The binder covers a mostly helical surface of a response regulator from Acetobacteraceae, where a hydrophobic patch is bordered by acidic side chains, a short loop and an arginine.

Target sequence: MLNGKRILVVEDEFVVSMMLEDVLTDAGAMVLGPAVSVRDALGLLDVAMLDGGVSAAVLDLRLGRENGIVVADALRKCGVPYVFTTGLGEFAELEQHEDAPVLAKPYSLRGLMQTLEKLLLDGNRFVMSPDDARQTKVPETH

Starting minibinder, 66 residues: MTPEERYEREAERHIRRAYRRLRPVFFEFHGGDEDRAERWLALFLERLLEEYRAFYRELRRIFGRA

Computed backbone of the complex, before any changes:
């Protein structure tokens, strides 16, 4: 399903990142990271964009005391699609990234894989919007 | 690499191995409910990792006062 895809994983909890890495690798992806901090993630992104690119990212909204939005800003500038993972109470802080899918913890690994596959289908064409960019964008400004 | 870092790496290696071996067992135990199996397996592995960490801290307390 993800053969040849390069997936950046930004997650600081070992068991979570290990299980993500396992499912992604089983699907044929190359896992970049896992990065455990904003600094690690930004460094990995910089290097990867010079060597092979990044197909998509799985980004924990909270990395210890740091805010994952800084990484999302960089991903957006690089044209890399991303999905957030979030704990309780974090959802309201995504305004500039509201188009990105969000998976609330605890999320299923199957649900994550489905989200990534959808992102990668849209990302192959890169349409500026993470979801339904073509025509079902209902609540635009009218 | 410090002895603490090596211990942590070995503990993580064992957790990864346990995950691979227990994943089908938990899946079967939960009647094919993949989400439940994954949630309970993650809980178990998190507890196991903390047990490795706690034990090393105890060894350091007992023998590392030198």
């Amino acid at each position: 399903m993800l053969n040849g895809k390069r997936i950046l994983v930004v997650e600081d909890e070992f068991v979570v990142s290990m299980m993500l890495e396992d499912v992604l690798t089983d699907a044929g992806a190359m896992v970049l990271g896992p990065a455990v901090s904003v600094r690690d993630a930004l460094g990995l992104l910089d290097v990867a964009m010079l060597d092979g690119g990044v197909s998509a990212a799985v980004l924990d909204l909270r990395l210890g005391r740091e805010n994952g939005i800084v990484v999302a800003d960089a991903l957006r500038k690089c044209g890399v699609p991303y999905v957030f993972t979030t704990g309780l109470g974090e959802f309201a802080e995504l305004e500039q990234h509201e188009d990105a899918p969000v998976l609330a913890k605890p999320y299923s690994l199957r649900g994550l894989m489905q989200t990534l596959e959808k992102l990668l289908l849209d990302g192959n064409r890169f349409v500026m919007s993470p979801d339904d960019a073509r025509q079902t964008k209902v609540p635009e400004t009218h | 690499m410090t002895p603490e870092e090596r211990y942590e790496r070995e503990a993580e290696r064992h957790i990864r191995r346990a995950y691979r071996r227990l994943r089908p067992v938990f899946f079967e135990f939960h009647g094919g409910d993949e989400d439940r199996a994954e949630r309970w397996l993650a809980l178990f592995l998190e507890r196991l990792l903390e047990e490795y960490r706690a034990f090393y801290r105890e060894l350091r307390r007992i023998f590392g006062r030198a």

Target Phe14, Val15, Met18, Met19 and Leu109 form the patch, with Glu13, Glu21, Asp22, the Pro106–Ser108 loop and Arg110 around it. Helix 1 of the binder lies over Phe14, Met18 and Asp22, while helix 2 reaches from Phe14 and Val15 to Arg110. All structures and effects described here are predictions from a structural model, unverified by experiment. Each round mutates the parent, meaning the best binder design so far, and is compared with it.

## Round 1

Glu12Arg + Glu38Asp is favored by the calculation and becomes the parent. On helix 1, Arg12 rests against target Phe14, as the glutamate did. On helix 2, the shorter Asp38 keeps target Leu109 and adds Met19. Reversing the charge at position 12 may suit the acidic surface, although neither mutation can be credited separately.

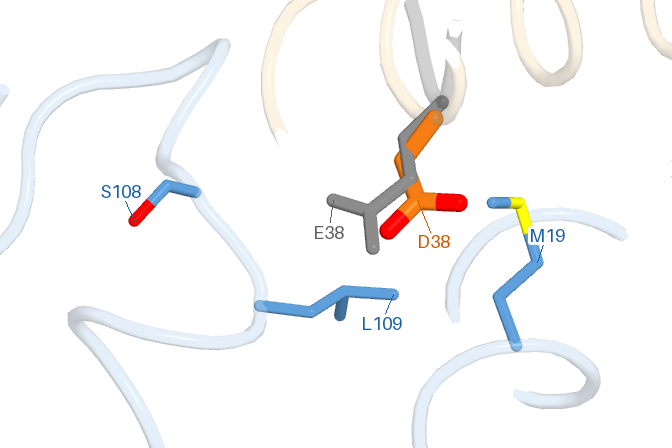
Glu38Asp beside target Met19, Ser108 and Leu109, with the old side chain in gray, the new one in orange and target residues in blue. In every panel, a dashed line is a polar contact in that particular model; the text goes by what most predictions agree on, which may be fewer bonds.

## Round 2

Arg16Gln + Glu34Gln + Leu45Phe is predicted to diminish binding, so the parent stays. Gln16 still touches target Met18 but lacks the charge for the arginine's salt bridge to Glu21. Position 34 only grazes target Arg110 either way, and Phe45 meets target Val15 as the leucine did. The missing bridge is a plausible cost, as is the loss of a hydrogen bond from binder Tyr19 to target Asp22.

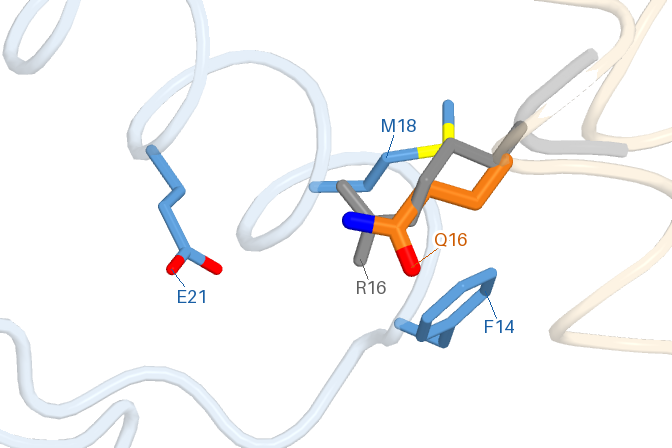
Arg16Gln with target Phe14, Met18 and Glu21.

## Round 3

The calculation favors Ile15Val + Phe27Val + Glu46Arg, and all three are carried forward. Arg46, on helix 2, keeps the contact with target Val15 and adds a salt bridge to Glu13. The binder's Val15 covers target Phe14 and Met18 as the isoleucine did, while position 27 has no lasting contact. Binder Glu34 also regains a bridge to target Arg110. Better charge pairing is a reasonable explanation, though no mutation is isolated.

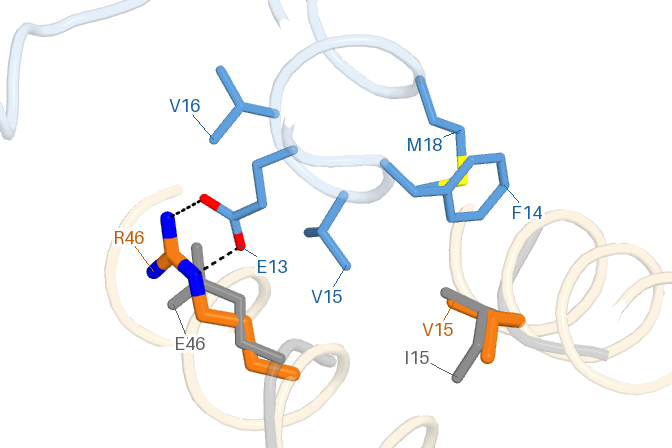
Ile15Val and Glu46Arg with target Glu13, Phe14, Val15 and Met18.

## Round 4

Tyr19Thr + Asp35Glu + Arg39Tyr is strongly disfavored and is discarded. The variant cannot be placed reliably on the target. In the parent, Tyr19 spans target Met18, Met19 and Asp22, while Asp35 and Arg39 touch the target loop at Ser108 and Pro106, respectively. Threonine is probably too small to replace the ring, but the other mutations may contribute.

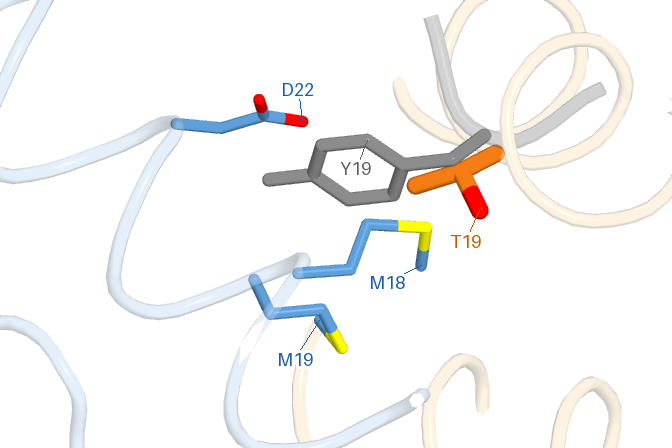
Tyr19Thr with target Met18, Met19 and Asp22.

## Round 5

For Arg12Ile + Asp35His + Arg46Leu, predicted binding is greatly diminished, and the parent is retained. No dependable arrangement of the complex emerges. Leucine cannot reproduce the bridge from Arg46 to target Glu13, and removing two arginines may lessen attraction to the acidic surface. The effect of histidine near target Ser108 is unresolved.

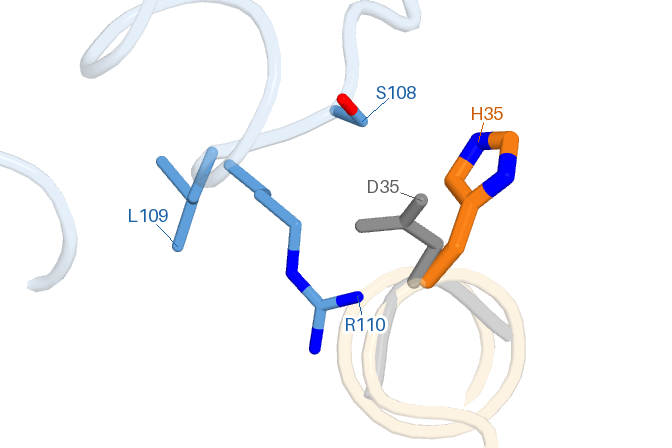
Asp35His, overlaid on the parent's pose, near target Ser108, Leu109 and Arg110.

## Round 6

The calculation strongly disfavors Arg12Phe + Arg39Lys + Leu49Trp, which is dropped. The parent's Arg12 and Leu49 both lie against target Phe14, and its Arg39 against target Pro106. Two added aromatic rings might crowd Phe14, but the variant's placement is too uncertain to show this.

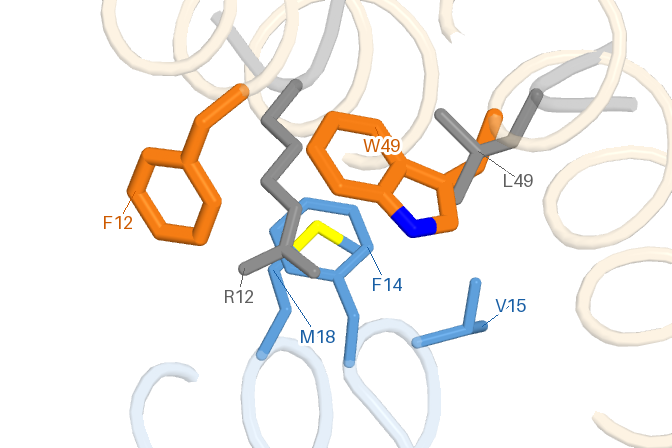
Arg12Phe and Leu49Trp with target Phe14, Val15 and Met18.

## Round 7

Glu34Lys + Asp38Glu is predicted to diminish binding and is not kept. Glu34 pairs with target Arg110 in the parent, whereas Lys34, which shares the arginine's charge, finds no stable partner. Restoring Glu38 preserves the contact with target Leu109 but gives up Met19. Either loss could account for the result.

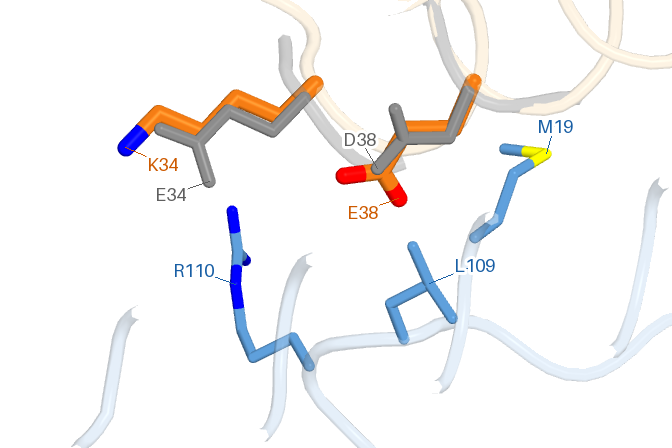
Asp38Glu and Glu34Lys with target Met19, Leu109 and Arg110.

## Round 8

Arg12Leu + Arg39Gln + Arg46Tyr is heavily disfavored, leaving the parent in place. Leu12 still meets target Phe14, but Gln39 only brushes target Pro106. Tyr46 lies against target Glu13 and Val15 without forming a salt bridge. Since much of the packing survives, the removal of three positive charges is a likely cause.

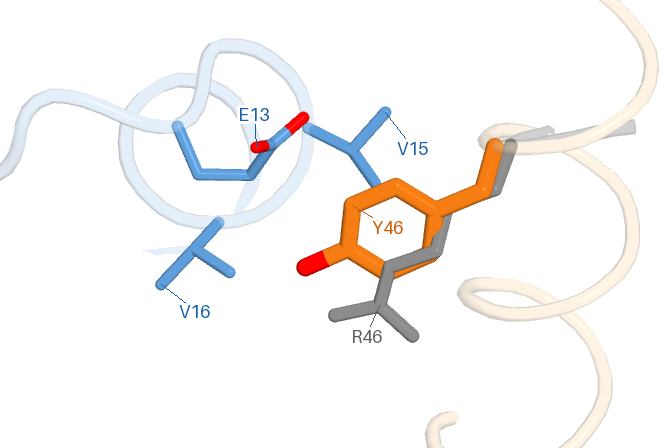
Arg46Tyr with target Glu13, Val15 and Val16.

## Round 9

Arg20Lys + Asp38Phe + Leu49Ile leaves predicted binding essentially unchanged, and the parent stands. Phe38 adds target Val23 to the contacts with Met19 and Leu109, Ile49 shifts from target Phe14 to Val15, and Lys20 loses the arginine's bridge to target Asp22. Elsewhere, binder Arg23 gains bridges to target Asp22 and Asp26, while binder Glu34 loses its bridge to Arg110. Gains and losses may cancel, and position 38 appears to have room for a ring.

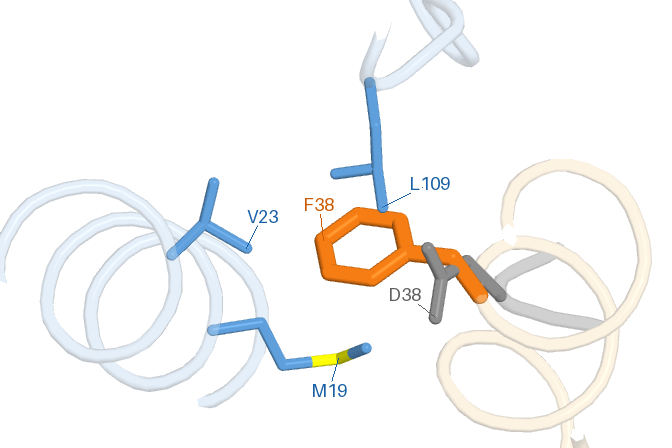
Asp38Phe with target Met19, Val23 and Leu109.

## Round 10

Arg12Gln + Asp38Ser is predicted to diminish binding sharply and is set aside. Gln12 stays on target Phe14, while Ser38 keeps target Met19 but loses Leu109. Despite some new contacts elsewhere, binder Glu34, Arg39 and Leu45 lose their respective interactions with target Arg110, Pro106 and Val15. This suggests that helix 2 sits differently, although either mutation could be responsible.

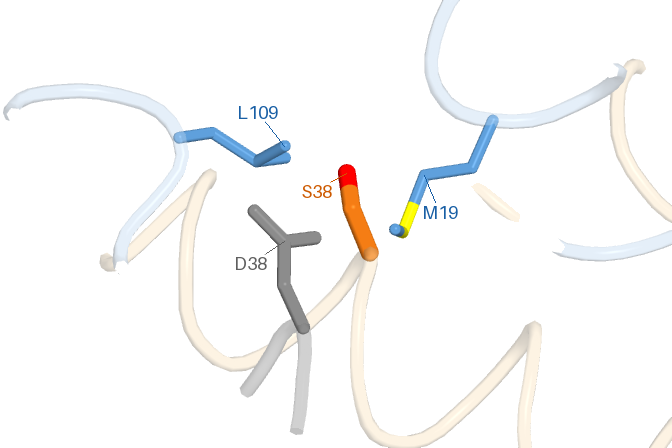
Asp38Ser with target Met19 and Leu109.

## Round 11

Arg12Ile + Asp35Phe is strongly disfavored by the calculation and is not adopted. Ile12 retains target Phe14, and Phe35 extends the aspartate's contact with target Ser108 to Pro106 and Tyr107. These contacts do not explain the decline, but the poor showing of each variant that has replaced Arg12 points toward that position.

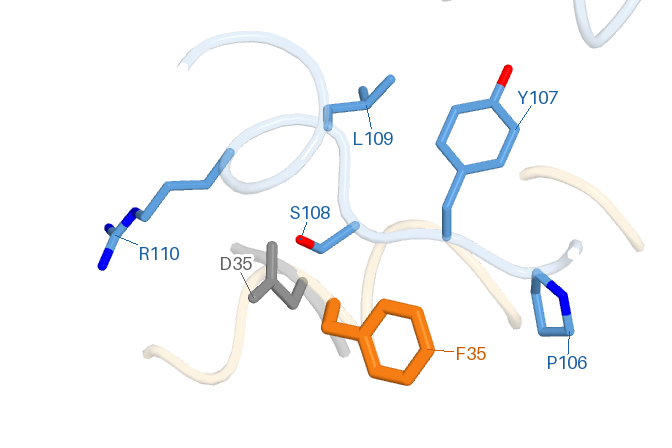
Asp35Phe beside the target segment from Pro106 to Arg110.

## Round 12

The calculation is about neutral toward Arg39Phe + Arg46Asn, so the parent remains. Phe39 takes over the contact with target Pro106, and Asn46 keeps target Val15 without bridging to Glu13. Target Arg110 switches partners from binder Glu34 to Asp35. The Glu13 bridge thus seems dispensable in this combination, and overall charge alone cannot explain the earlier declines.

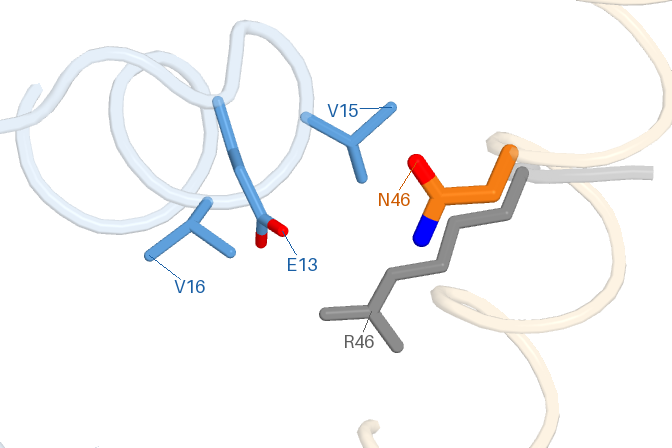
Arg46Asn with target Glu13, Val15 and Val16.

## Round 13

With Arg16Glu + Asp35Val, binding is predicted to diminish greatly, and the variant is rejected. The model finds no trustworthy position for it. Glu16 would put a negative charge where the arginine pairs with target Glu21, plausibly turning attraction into repulsion. Valine in place of the aspartate beside target Ser108 may add to the cost.

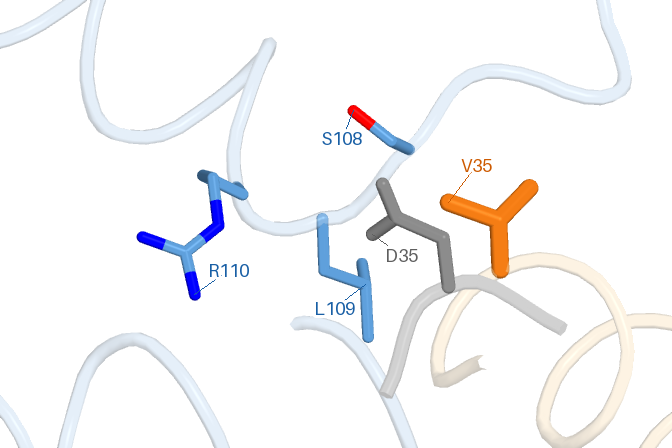
Asp35Val with target Ser108, Leu109 and Arg110.

## Round 14

Asp35Met + Asp38Ala is disfavored and goes no further. Met35 touches target Ser108 as the aspartate did, but the small Ala38 loses target Leu109 and scarcely reaches Met19. The bridge from binder Glu34 to target Arg110 also disappears. These losses may outweigh new polar contacts between helix 1 and target Asp22 and Asp26.

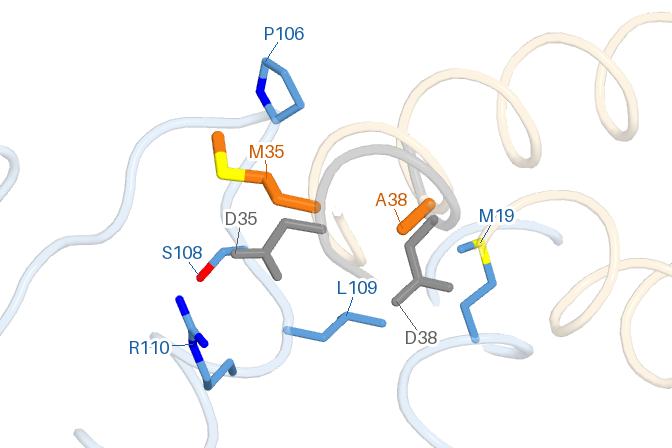
Asp35Met and Asp38Ala with target Met19, Ser108, Leu109 and Arg110.

## Round 15

Val25Leu + Asp35Tyr is predicted to boost binding and becomes the parent. Tyr35 keeps target Ser108, adds packing against Tyr107 and forms a hydrogen bond to the backbone of Pro106. Position 25 makes no persistent target contact before or after. Tyrosine, offering the loop both a ring and a hydroxyl, is the likelier contributor, although leucine could help by stabilizing helix 1.

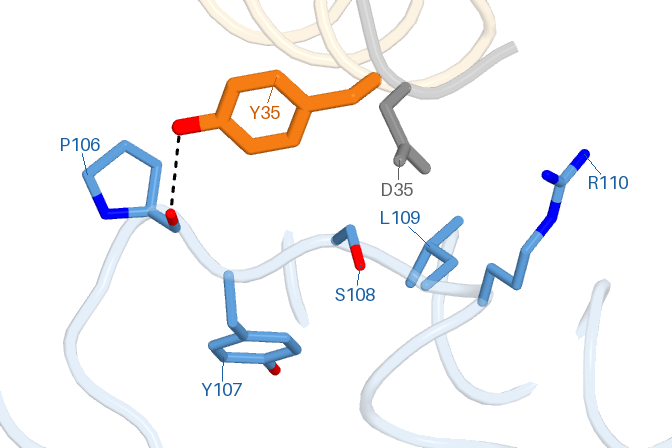
Asp35Tyr beside the target segment from Pro106 to Arg110.

## Round 16

The calculation strongly disfavors Arg12Leu + Arg20His, and the parent is kept. The variant has no reliable placement. It replaces the arginine lying on target Phe14 and the one bridging to target Asp22, for which a largely neutral histidine is probably a poor substitute. The two effects cannot be separated.

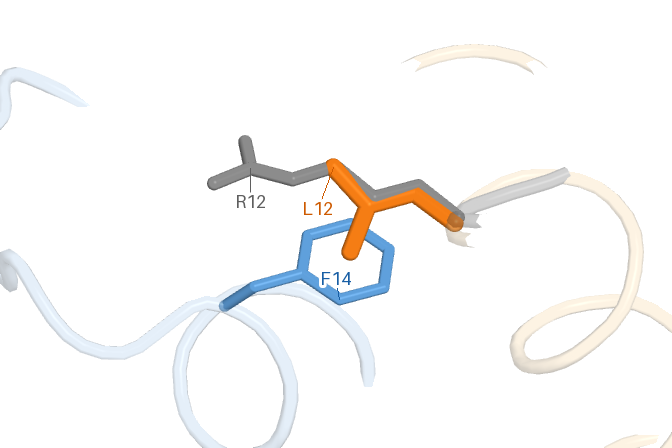
Arg12Leu, overlaid on the parent's pose, beside target Phe14.

## Final design and target preferences

The best design comes from round 15 and is strongly favored by the calculation over the start. It carries Glu12Arg + Ile15Val + Val25Leu + Phe27Val + Asp35Tyr + Glu38Asp + Glu46Arg.

Final sequence: MTPEERYEREARRHVRRAYRRLRPLFVEFHGGDEYRADRWLALFLRRLLEEYRAFYRELRRIFGRA

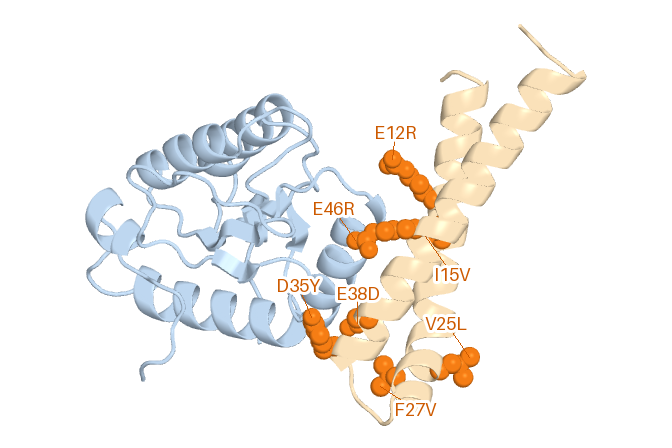
The whole final complex, with the target in pale blue, the binder in pale orange and side chains that differ from the start as orange spheres.

The predictions favor a binder that covers the hydrophobic patch with nonpolar or aromatic side chains. Binder Val15 and Leu49 meet target Phe14, Leu45 meets target Val15, Ala42 meets target Met19, and Tyr19 spans both methionines. Position 38 accommodates aspartate or phenylalanine against target Met19, whereas variants bringing in glutamate, serine or alanine fare worse.

Around the patch, the predictions favor complementary charges: binder Arg16, Arg20 and Arg46 opposite target Glu21, Asp22 and Glu13, and binder Glu34 opposite target Arg110. The bridges from positions 20, 34 and 46 can be lost without net cost in some combinations. Arginine appears especially important at position 12, since every variant replacing it is strongly disfavored, although it is never mutated alone and its contact with target Phe14 does not explain the preference. At the target loop, the favored arrangement has binder Tyr35 bonding to the backbone and a large side chain at position 39 against Pro106.

The predictions argue against replacing binder Arg12, shrinking Tyr19, or placing like charges opposite target Glu21 and Arg110. Each of these preferences is inferred from mutations made in combination.